Client: My target is a bacterial thioesterase, with this sequence: MEQYARYQPPIRFVEKVIESQELEARTVVHFPYSPTLSMLAEAGAQTSIFAKLTEQKLSAGIPIDAAGMLLSIKATWHQKTDRETFEVECRYVSNLENFFVMAFSVYDADVLIADGQFSAILEKEGEPF

The starting design is an 85-residue minibinder: SLSAEEVAERTVTVEQLARTPDRRRLRARVELRGPVDGEPRVERLVLDVTQPASLPSSAILLYVQAALMKSPEERAEFLRRYFGQ

Predicted starting complex, target first:
Amino acid sequence: MEQYARYQPPIRFVEKVIESQELEARTVVHFPYSPTLSMLAEAGAQTSIFAKLTEQKLSAGIPIDAAGMLLSIKATWHQKTDRETFEVECRYVSNLENFFVMAFSVYDADVLIADGQFSAILEKEGEPF
Amino acid sequence: SLSAEEVAERTVTVEQLARTPDRRRLRARVELRGPVDGEPRVERLVLDVTQPASLPSSAILLYVQAALMKSPEERAEFLRRYFGQ
């Protein structure tokens, strides 16, 4: 089952999956206009779904919250851009049973535009954390 | 007040306040950090959002962006474009 299916237009930014590895993924993302930092951060979270470990975690979770619960995200601009299409890389920083941290980076070709980290928890029915 | 487009660093923490099968009520605590006109600045805001439970919780980041927009016209267009409002 594709966990990314719950992302629907217009908040579906991933156009293409370039790489899907166990602990990392790389995508092409597109925005309807030049993104803000919040939109780039959301694209980072969306890209994380294409790492195979994330797919496994979401497939084991509660269906209502299959994408997990975002706890925190920190994002930083490195360079201004007027582009609407980027490559995003996302990789695991730490992994526990129901908690994980991932780093993401956003590129325009070889130029780092923004990066950050987020943490999330997988909720299970009747098992609060 | 800070311009969201000019701030170099953003931190958002999220707390789920309530959940039903149809809805999530979330609280975002937002910190904006970075120089504004050469001065170091930190600004904070808190935003409560009720969203469909079918949306991933990370969609709150787009609501945070809307709350940071100074132009009411741009904010309305952003919300209409991403949430049909």

How does it sit on the target?

Consultant: All structures and outcomes here come from computation, with nothing measured by experiment. The binder's first strand pairs with a target strand: Ala8, Arg10, Val12 and Val14 form backbone hydrogen bonds with target Trp77, Ala75, Ile73 and Leu71, respectively. The binder's first helix lies against the target helix bearing Ser38 and Glu42, and Tyr82 in its second helix meets the target loop around Ile11.

Client: Take A8S+L61K. Binder Ala8 pairs with target Trp77, and Leu61, in the first helix, nestles against target Ala41, Glu42, Leu70 and Ile73. Is this variant a better binder than the starting design?

Consultant: No, it is predicted to be far poorer. No reliable binding arrangement emerges, so new contacts are unknown. Burying lysine's charge among mostly nonpolar groups is a plausible cause, though A8S may contribute.

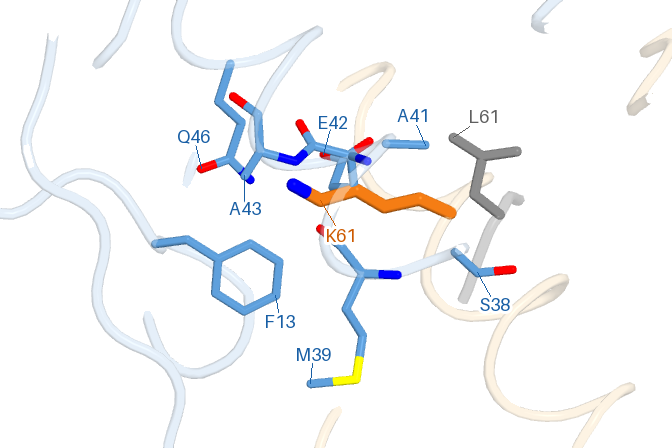
L61K overlaid on the earlier pose near target Ala41 and Glu42, with the old side chain gray, the new one orange and target residues blue. In every panel, a dashed line is a polar contact in that particular model; the text goes by what most predictions agree on, which may be fewer bonds.

Client: Binder Glu9, in the first strand, forms a salt bridge with target Lys74, while Leu62, in the first helix, touches target Ile11. Does it bind better with E9S+L62M?

Consultant: No, predicted binding is about the same. Ser9 trades the salt bridge for contact with target Thr76, and Met62 reaches target Phe13, Ser38, Met39 and Glu42. Flexible, hydrophobic methionine seems to fit, although a gain and a loss could be cancelling.

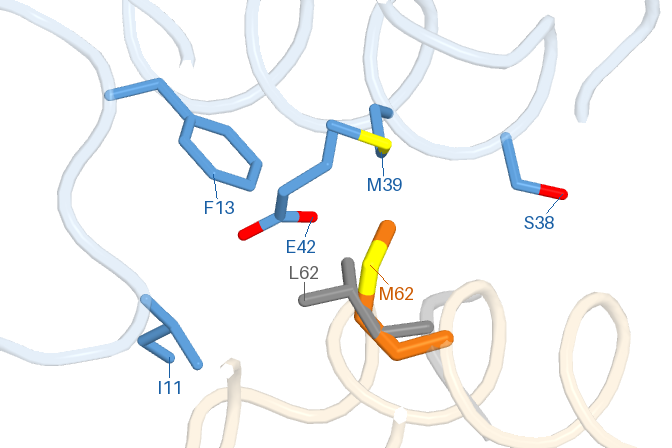
L62M beside target Ile11, Phe13 and Met39.

Client: Does E9R+L62D, replacing those same partners of target Lys74 and Ile11, hurt binding?

Consultant: Yes, predicted binding suffers badly, and the model cannot place the binder with confidence. Both mutations may bring like charges together: Arg9 near target Lys74, and Asp62 near target Glu42.

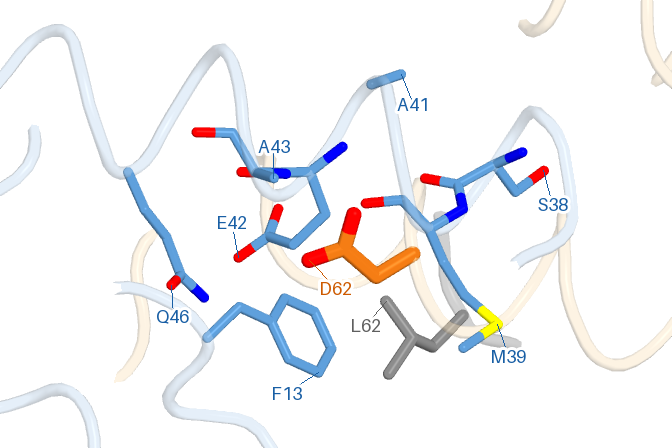
L62D overlaid on the earlier pose near target Phe13, Met39 and Glu42.

Client: Binder Glu15, in the first strand, grazes target Met69, and Leu26, in the second, rests against it. Is E15K+L26Y an improvement?

Consultant: No, it is a poorer binder in the predictions. Neither new residue holds a consistent contact with the target. Losing leucine's hydrophobic contact with target Met69 may explain it, but the charge reversal could matter too.

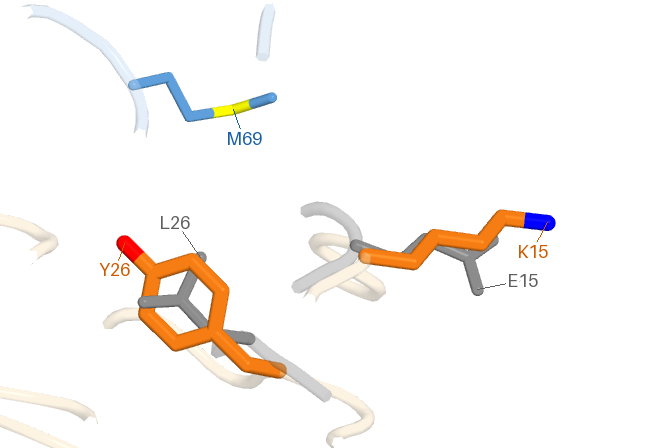
L26Y and E15K near target Met69.

Client: Binder Ala8 bonds to target Trp77 through its backbone, and loop residue Leu55 brushes target Arg6 and Ile11. Is binding stronger with A8I+L55K?

Consultant: No, it is expected to be weaker. Ile8 keeps the backbone bond and Lys55 leans on target Ile11, but binder Arg10 loses target Leu37 and Leu61 loses target Glu42. These indirect losses don't reveal which mutation is responsible.

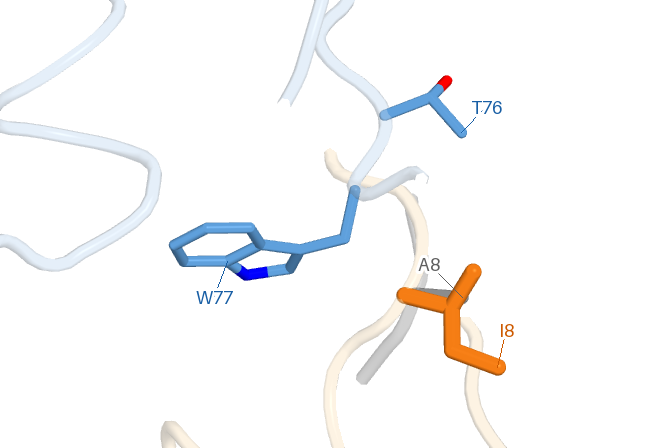
A8I beside target Thr76 and Trp77.

Client: Binder Leu62 touches target Ile11, and Arg81, in the second helix, lies against target Tyr33. Does L62V+R81Q do any harm?

Consultant: Yes, predicted binding drops sharply. Val62 has no lasting target contact, Gln81 only skims target Tyr33, and the binder shifts, loosening the hold of its Leu61 and Gln65. Valine is shorter and less comfortable in a helix, which may contribute.

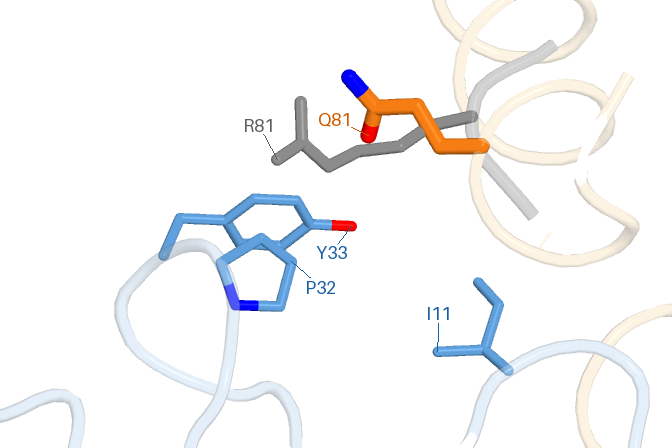
R81Q near target Ile11, Pro32 and Tyr33.

Client: E9R+L61I changes the binder's partner for target Lys74 and its leucine against target Ala41, Glu42, Leu70 and Ile73. Does it beat the best design so far?

Consultant: No, it is modelled as a poorer binder. Arg9 loses the salt bridge. Ile61 keeps target Leu70 and Ile73 but exchanges Ala41 and Glu42 for Ser38. Shape may matter here as well as hydrophobicity, though the charge reversal clouds that reading.

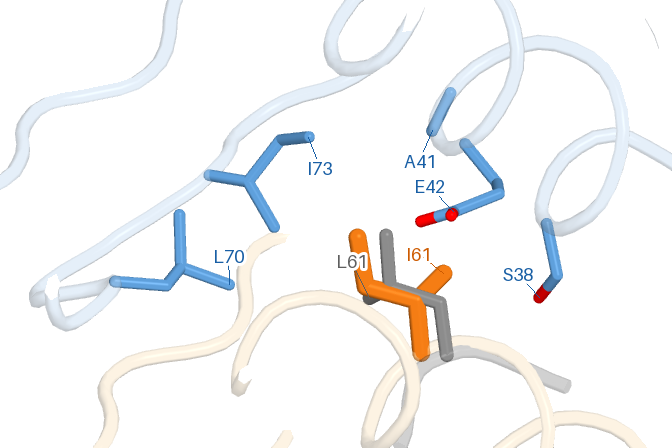
L61I among target Ser38, Ala41, Glu42, Leu70 and Ile73.

Client: Does E9D+L62F, again at the residues facing target Lys74 and Ile11, improve binding?

Consultant: No, the prediction is worse. Asp9 hydrogen-bonds to target Thr76, and Phe62 reaches target Phe13, Met39 and Glu42. However, binder Leu61 loses target Ala41 and Glu42, and Gln65 loses its hydrogen bond to target Thr36. The rigid ring may crowd the helix out of position.

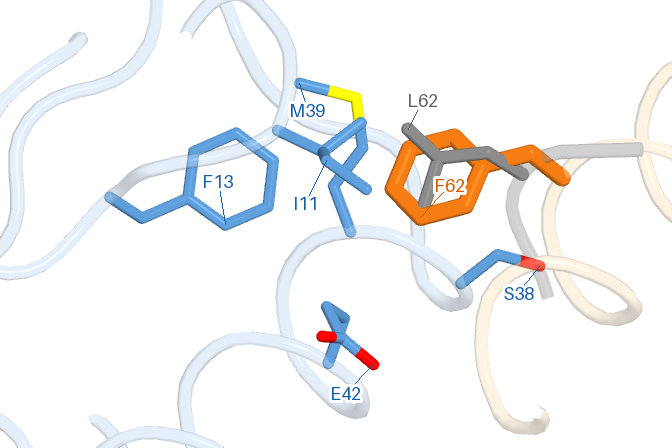
L62F beside target Phe13, Met39 and Glu42.

Client: Binder Leu26 rests on target Met69, and Leu62 on target Ile11. Is there a cost to L26V+L62Y?

Consultant: Yes, computed binding suffers. Val26 hardly reaches target Met69, which binder Val14 also loses. Tyr62 meets target Phe13 and Glu42, while binder Leu61 gives up the same contacts as with phenylalanine. That recurrence suggests a ring is awkward here.

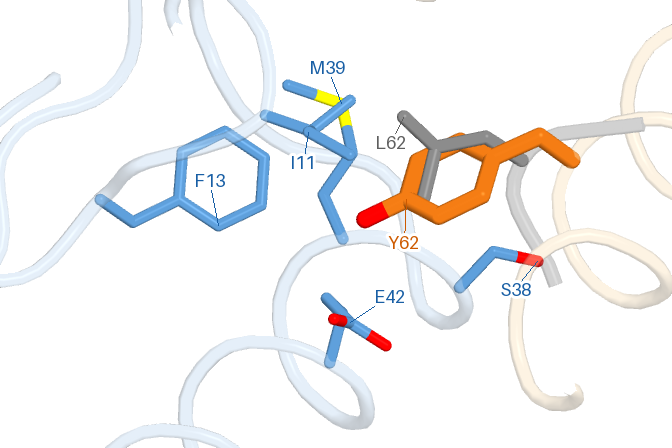
L62Y beside target Phe13 and Glu42.

Client: Binder Val7, in a loop, grazes target Trp77, and Gln65, in the first helix, hydrogen-bonds to target Thr36. Is V7A+Q65N a better binder?

Consultant: Yes, it is predicted to be better, and it becomes the best design so far. Ala7 remains peripheral. Asn65 keeps the hydrogen bond and adds contact with target Ser38. The shorter amide may fit more snugly, though neither mutation is tested alone.

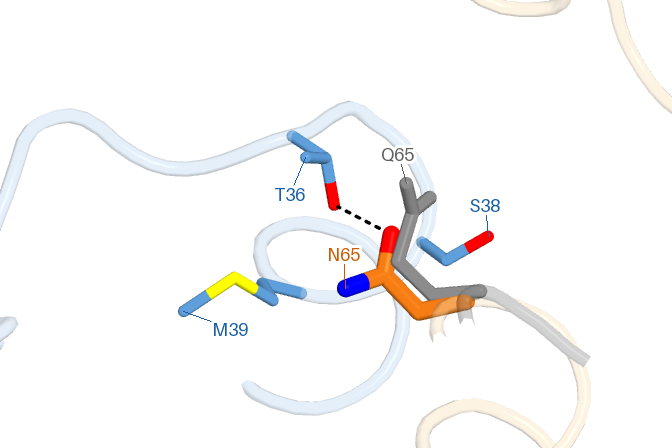
Q65N beside target Thr36, Ser38 and Met39.

Client: Now Ala7 brushes target Trp77, while binder Arg10 touches target Leu37, hydrogen-bonds to Ser38 and pairs with Ala75. Does A7V+R10L strengthen binding?

Consultant: Yes, predicted binding improves, so this is carried forward, restoring Val7 and retaining Asn65. Leu10 keeps the backbone pairing and sits against target Leu37 and Ser38, while Val7 makes only glancing contacts. A hydrophobic neighbor probably suits target Leu37. The gain comes despite binder Glu9 losing its salt bridge.

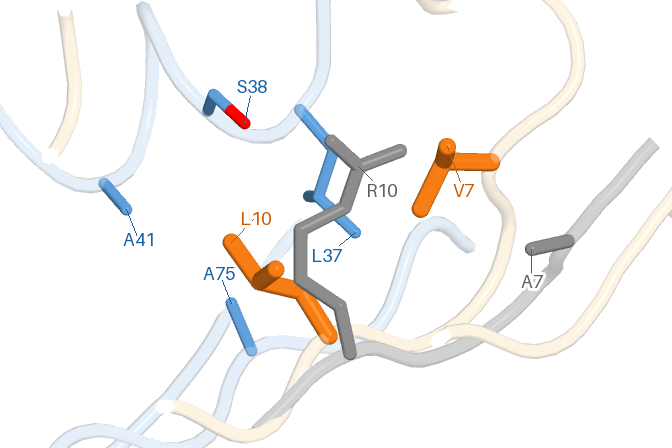
R10L and A7V near target Leu37, Ser38 and Ala75.

Client: In this design, binder Arg24, in the second strand, forms a salt bridge with target Glu123 but lies near target Arg6. Leu62 touches target Ile11, Phe13 and Glu42. Does R24Y+L62N hurt?

Consultant: Yes, predicted binding is much weaker. Tyr24 loses the salt bridge. Asn62 hydrogen-bonds to target Glu42 but leaves Phe13, and binder Ser58 loses its own bond to target Glu42. A polar group seems a poor exchange for leucine's hydrophobic contact.

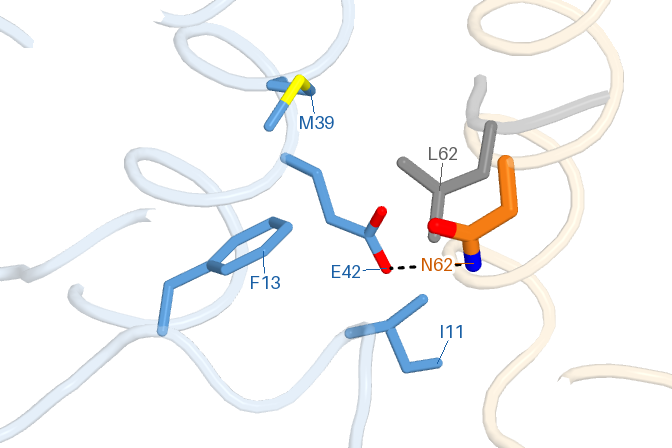
L62N beside target Ile11, Phe13 and Glu42.

Client: In the first strand, binder Val14 touches target Met69 and Leu70, and Gln16 touches Met69. Is V14L+Q16L better than the best design so far?

Consultant: No, they are predicted to be on par. Leu14 keeps target Leu70 and the backbone bond to Leu71, but neither leucine holds Met69. The preserved strand pairing may be what counts.

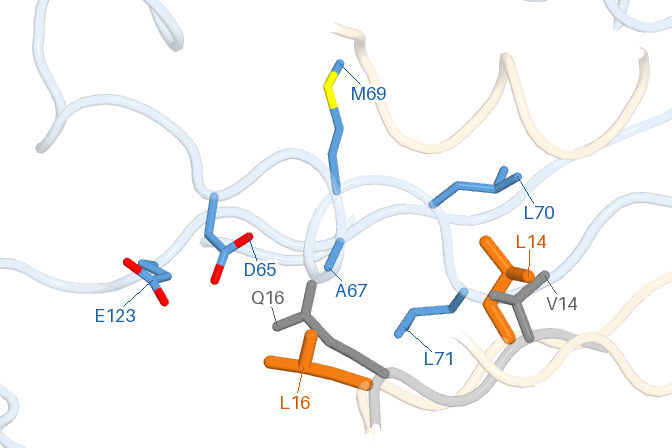
V14L and Q16L near target Met69, Leu70 and Leu71.

Client: Binder Arg19, further along that strand, sits near target Arg6 and forms salt bridges with Glu123 and Glu127. Leu62 meets target Ile11, Phe13 and Glu42. Is binding better with R19L+L62A?

Consultant: No, it is expected to be worse. Leu19 cannot make salt bridges, and Ala62 touches only target Met39. Lost charge pairing and an underfilled hydrophobic patch could both contribute.

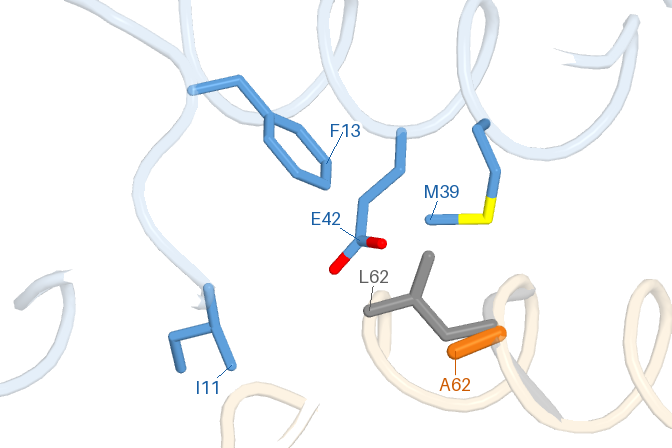
L62A near target Ile11, Phe13, Met39 and Glu42.

Client: Binder Thr11, in the paired strand, skims target Ile73 and Lys74, and Arg24 pairs with target Glu123. Does T11F+R24H weaken binding?

Consultant: No, it is essentially neutral in the predictions. Phe11 lies against target Lys74, while His24 loses the salt bridge but also the likely repulsion from target Arg6. Binder Arg24 therefore looks replaceable, unless the new ring compensates.

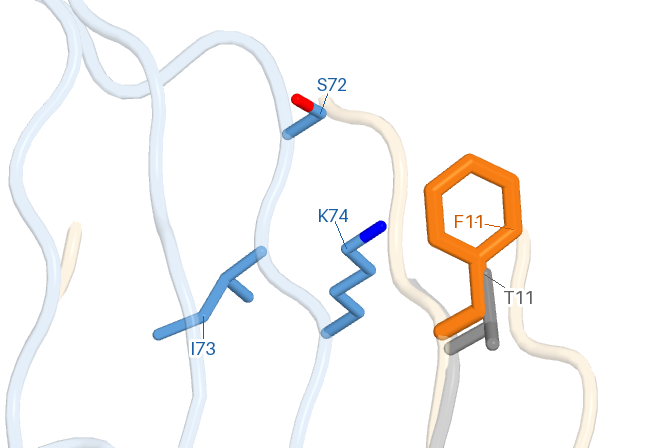
T11F beside target Ser72, Ile73 and Lys74.

Client: Binder Leu10 sits against target Leu37 and Ser38, and Arg19 pairs with target Glu123 and Glu127. Is L10D+R19H the better binder?

Consultant: No, it is predicted to be far poorer. Asp10 keeps the backbone pairing and hydrogen-bonds to target Ser38, but puts a carboxylate beside nonpolar Leu37. His19 loses both salt bridges. Either could be costly, and binder Glu9 regaining its salt bridge does not rescue the variant.

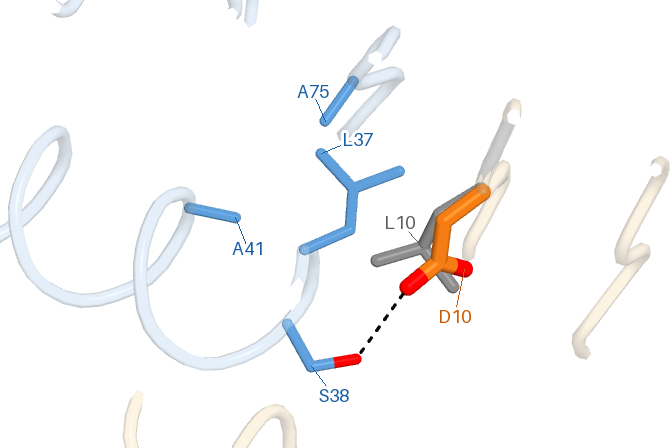
L10D beside target Leu37, Ser38 and Ala75.

Client: Binder Asn65 hydrogen-bonds to target Thr36 and touches Ser38 and Met39, while Phe78, in the second helix, also touches Met39. Does N65D+F78Y improve binding?

Consultant: No, computed binding is about the same. Asp65 hydrogen-bonds to both target Thr36 and Ser38, but neither new residue keeps Met39. The extra bond may offset the lost contacts.

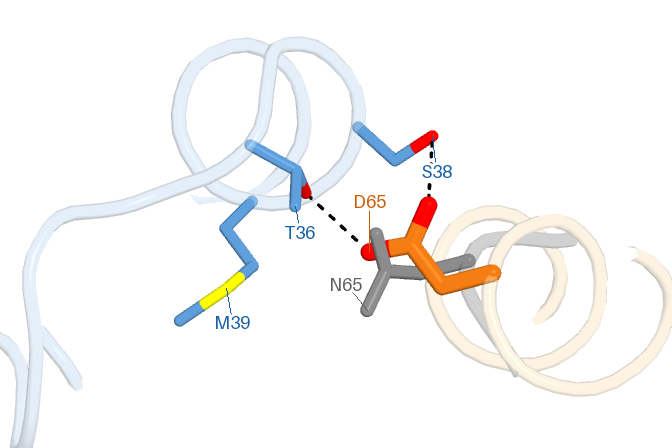
N65D beside target Thr36, Ser38 and Met39.

Client: Which design is best overall?

Consultant: The one with R10L+Q65N, predicted to bind far better than the start, with a confidently modelled interface: SLSAEEVAELTVTVEQLARTPDRRRLRARVELRGPVDGEPRVERLVLDVTQPASLPSSAILLYVNAALMKSPEERAEFLRRYFGQ

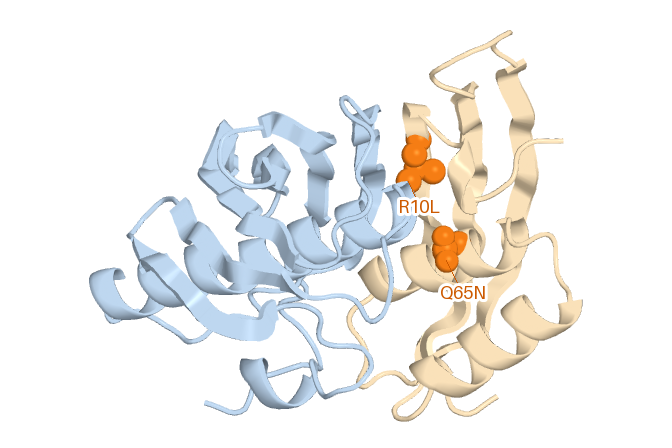
The final complex, with the target pale blue, the binder pale orange and side chains that differ from the start as orange spheres.

Client: So what does this target want from a binder?

Consultant: The predictions favor a strand whose positions 8, 10, 12 and 14 pair with the target backbone, beside a helix with well-fitted hydrophobic side chains. Since mutations come in pairs, individual preferences are inferences.

They favor leucine at binder position 10 against target Leu37, and at 61 against target Ala41 and Ile73. Position 62 suits leucine or methionine near target Ile11 and Phe13, and 65 suits a short hydrogen-bonding side chain, asparagine or aspartate, facing target Thr36 and Ser38. Keep binder Leu26 against target Met69 and Arg19 by target Glu123 and Glu127. Binder positions 11, 16 and 24 look more forgiving.

They disfavor aspartate at binder position 10, lysine or isoleucine at 61, and small, polar or aromatic residues at 62, even when these add new contacts.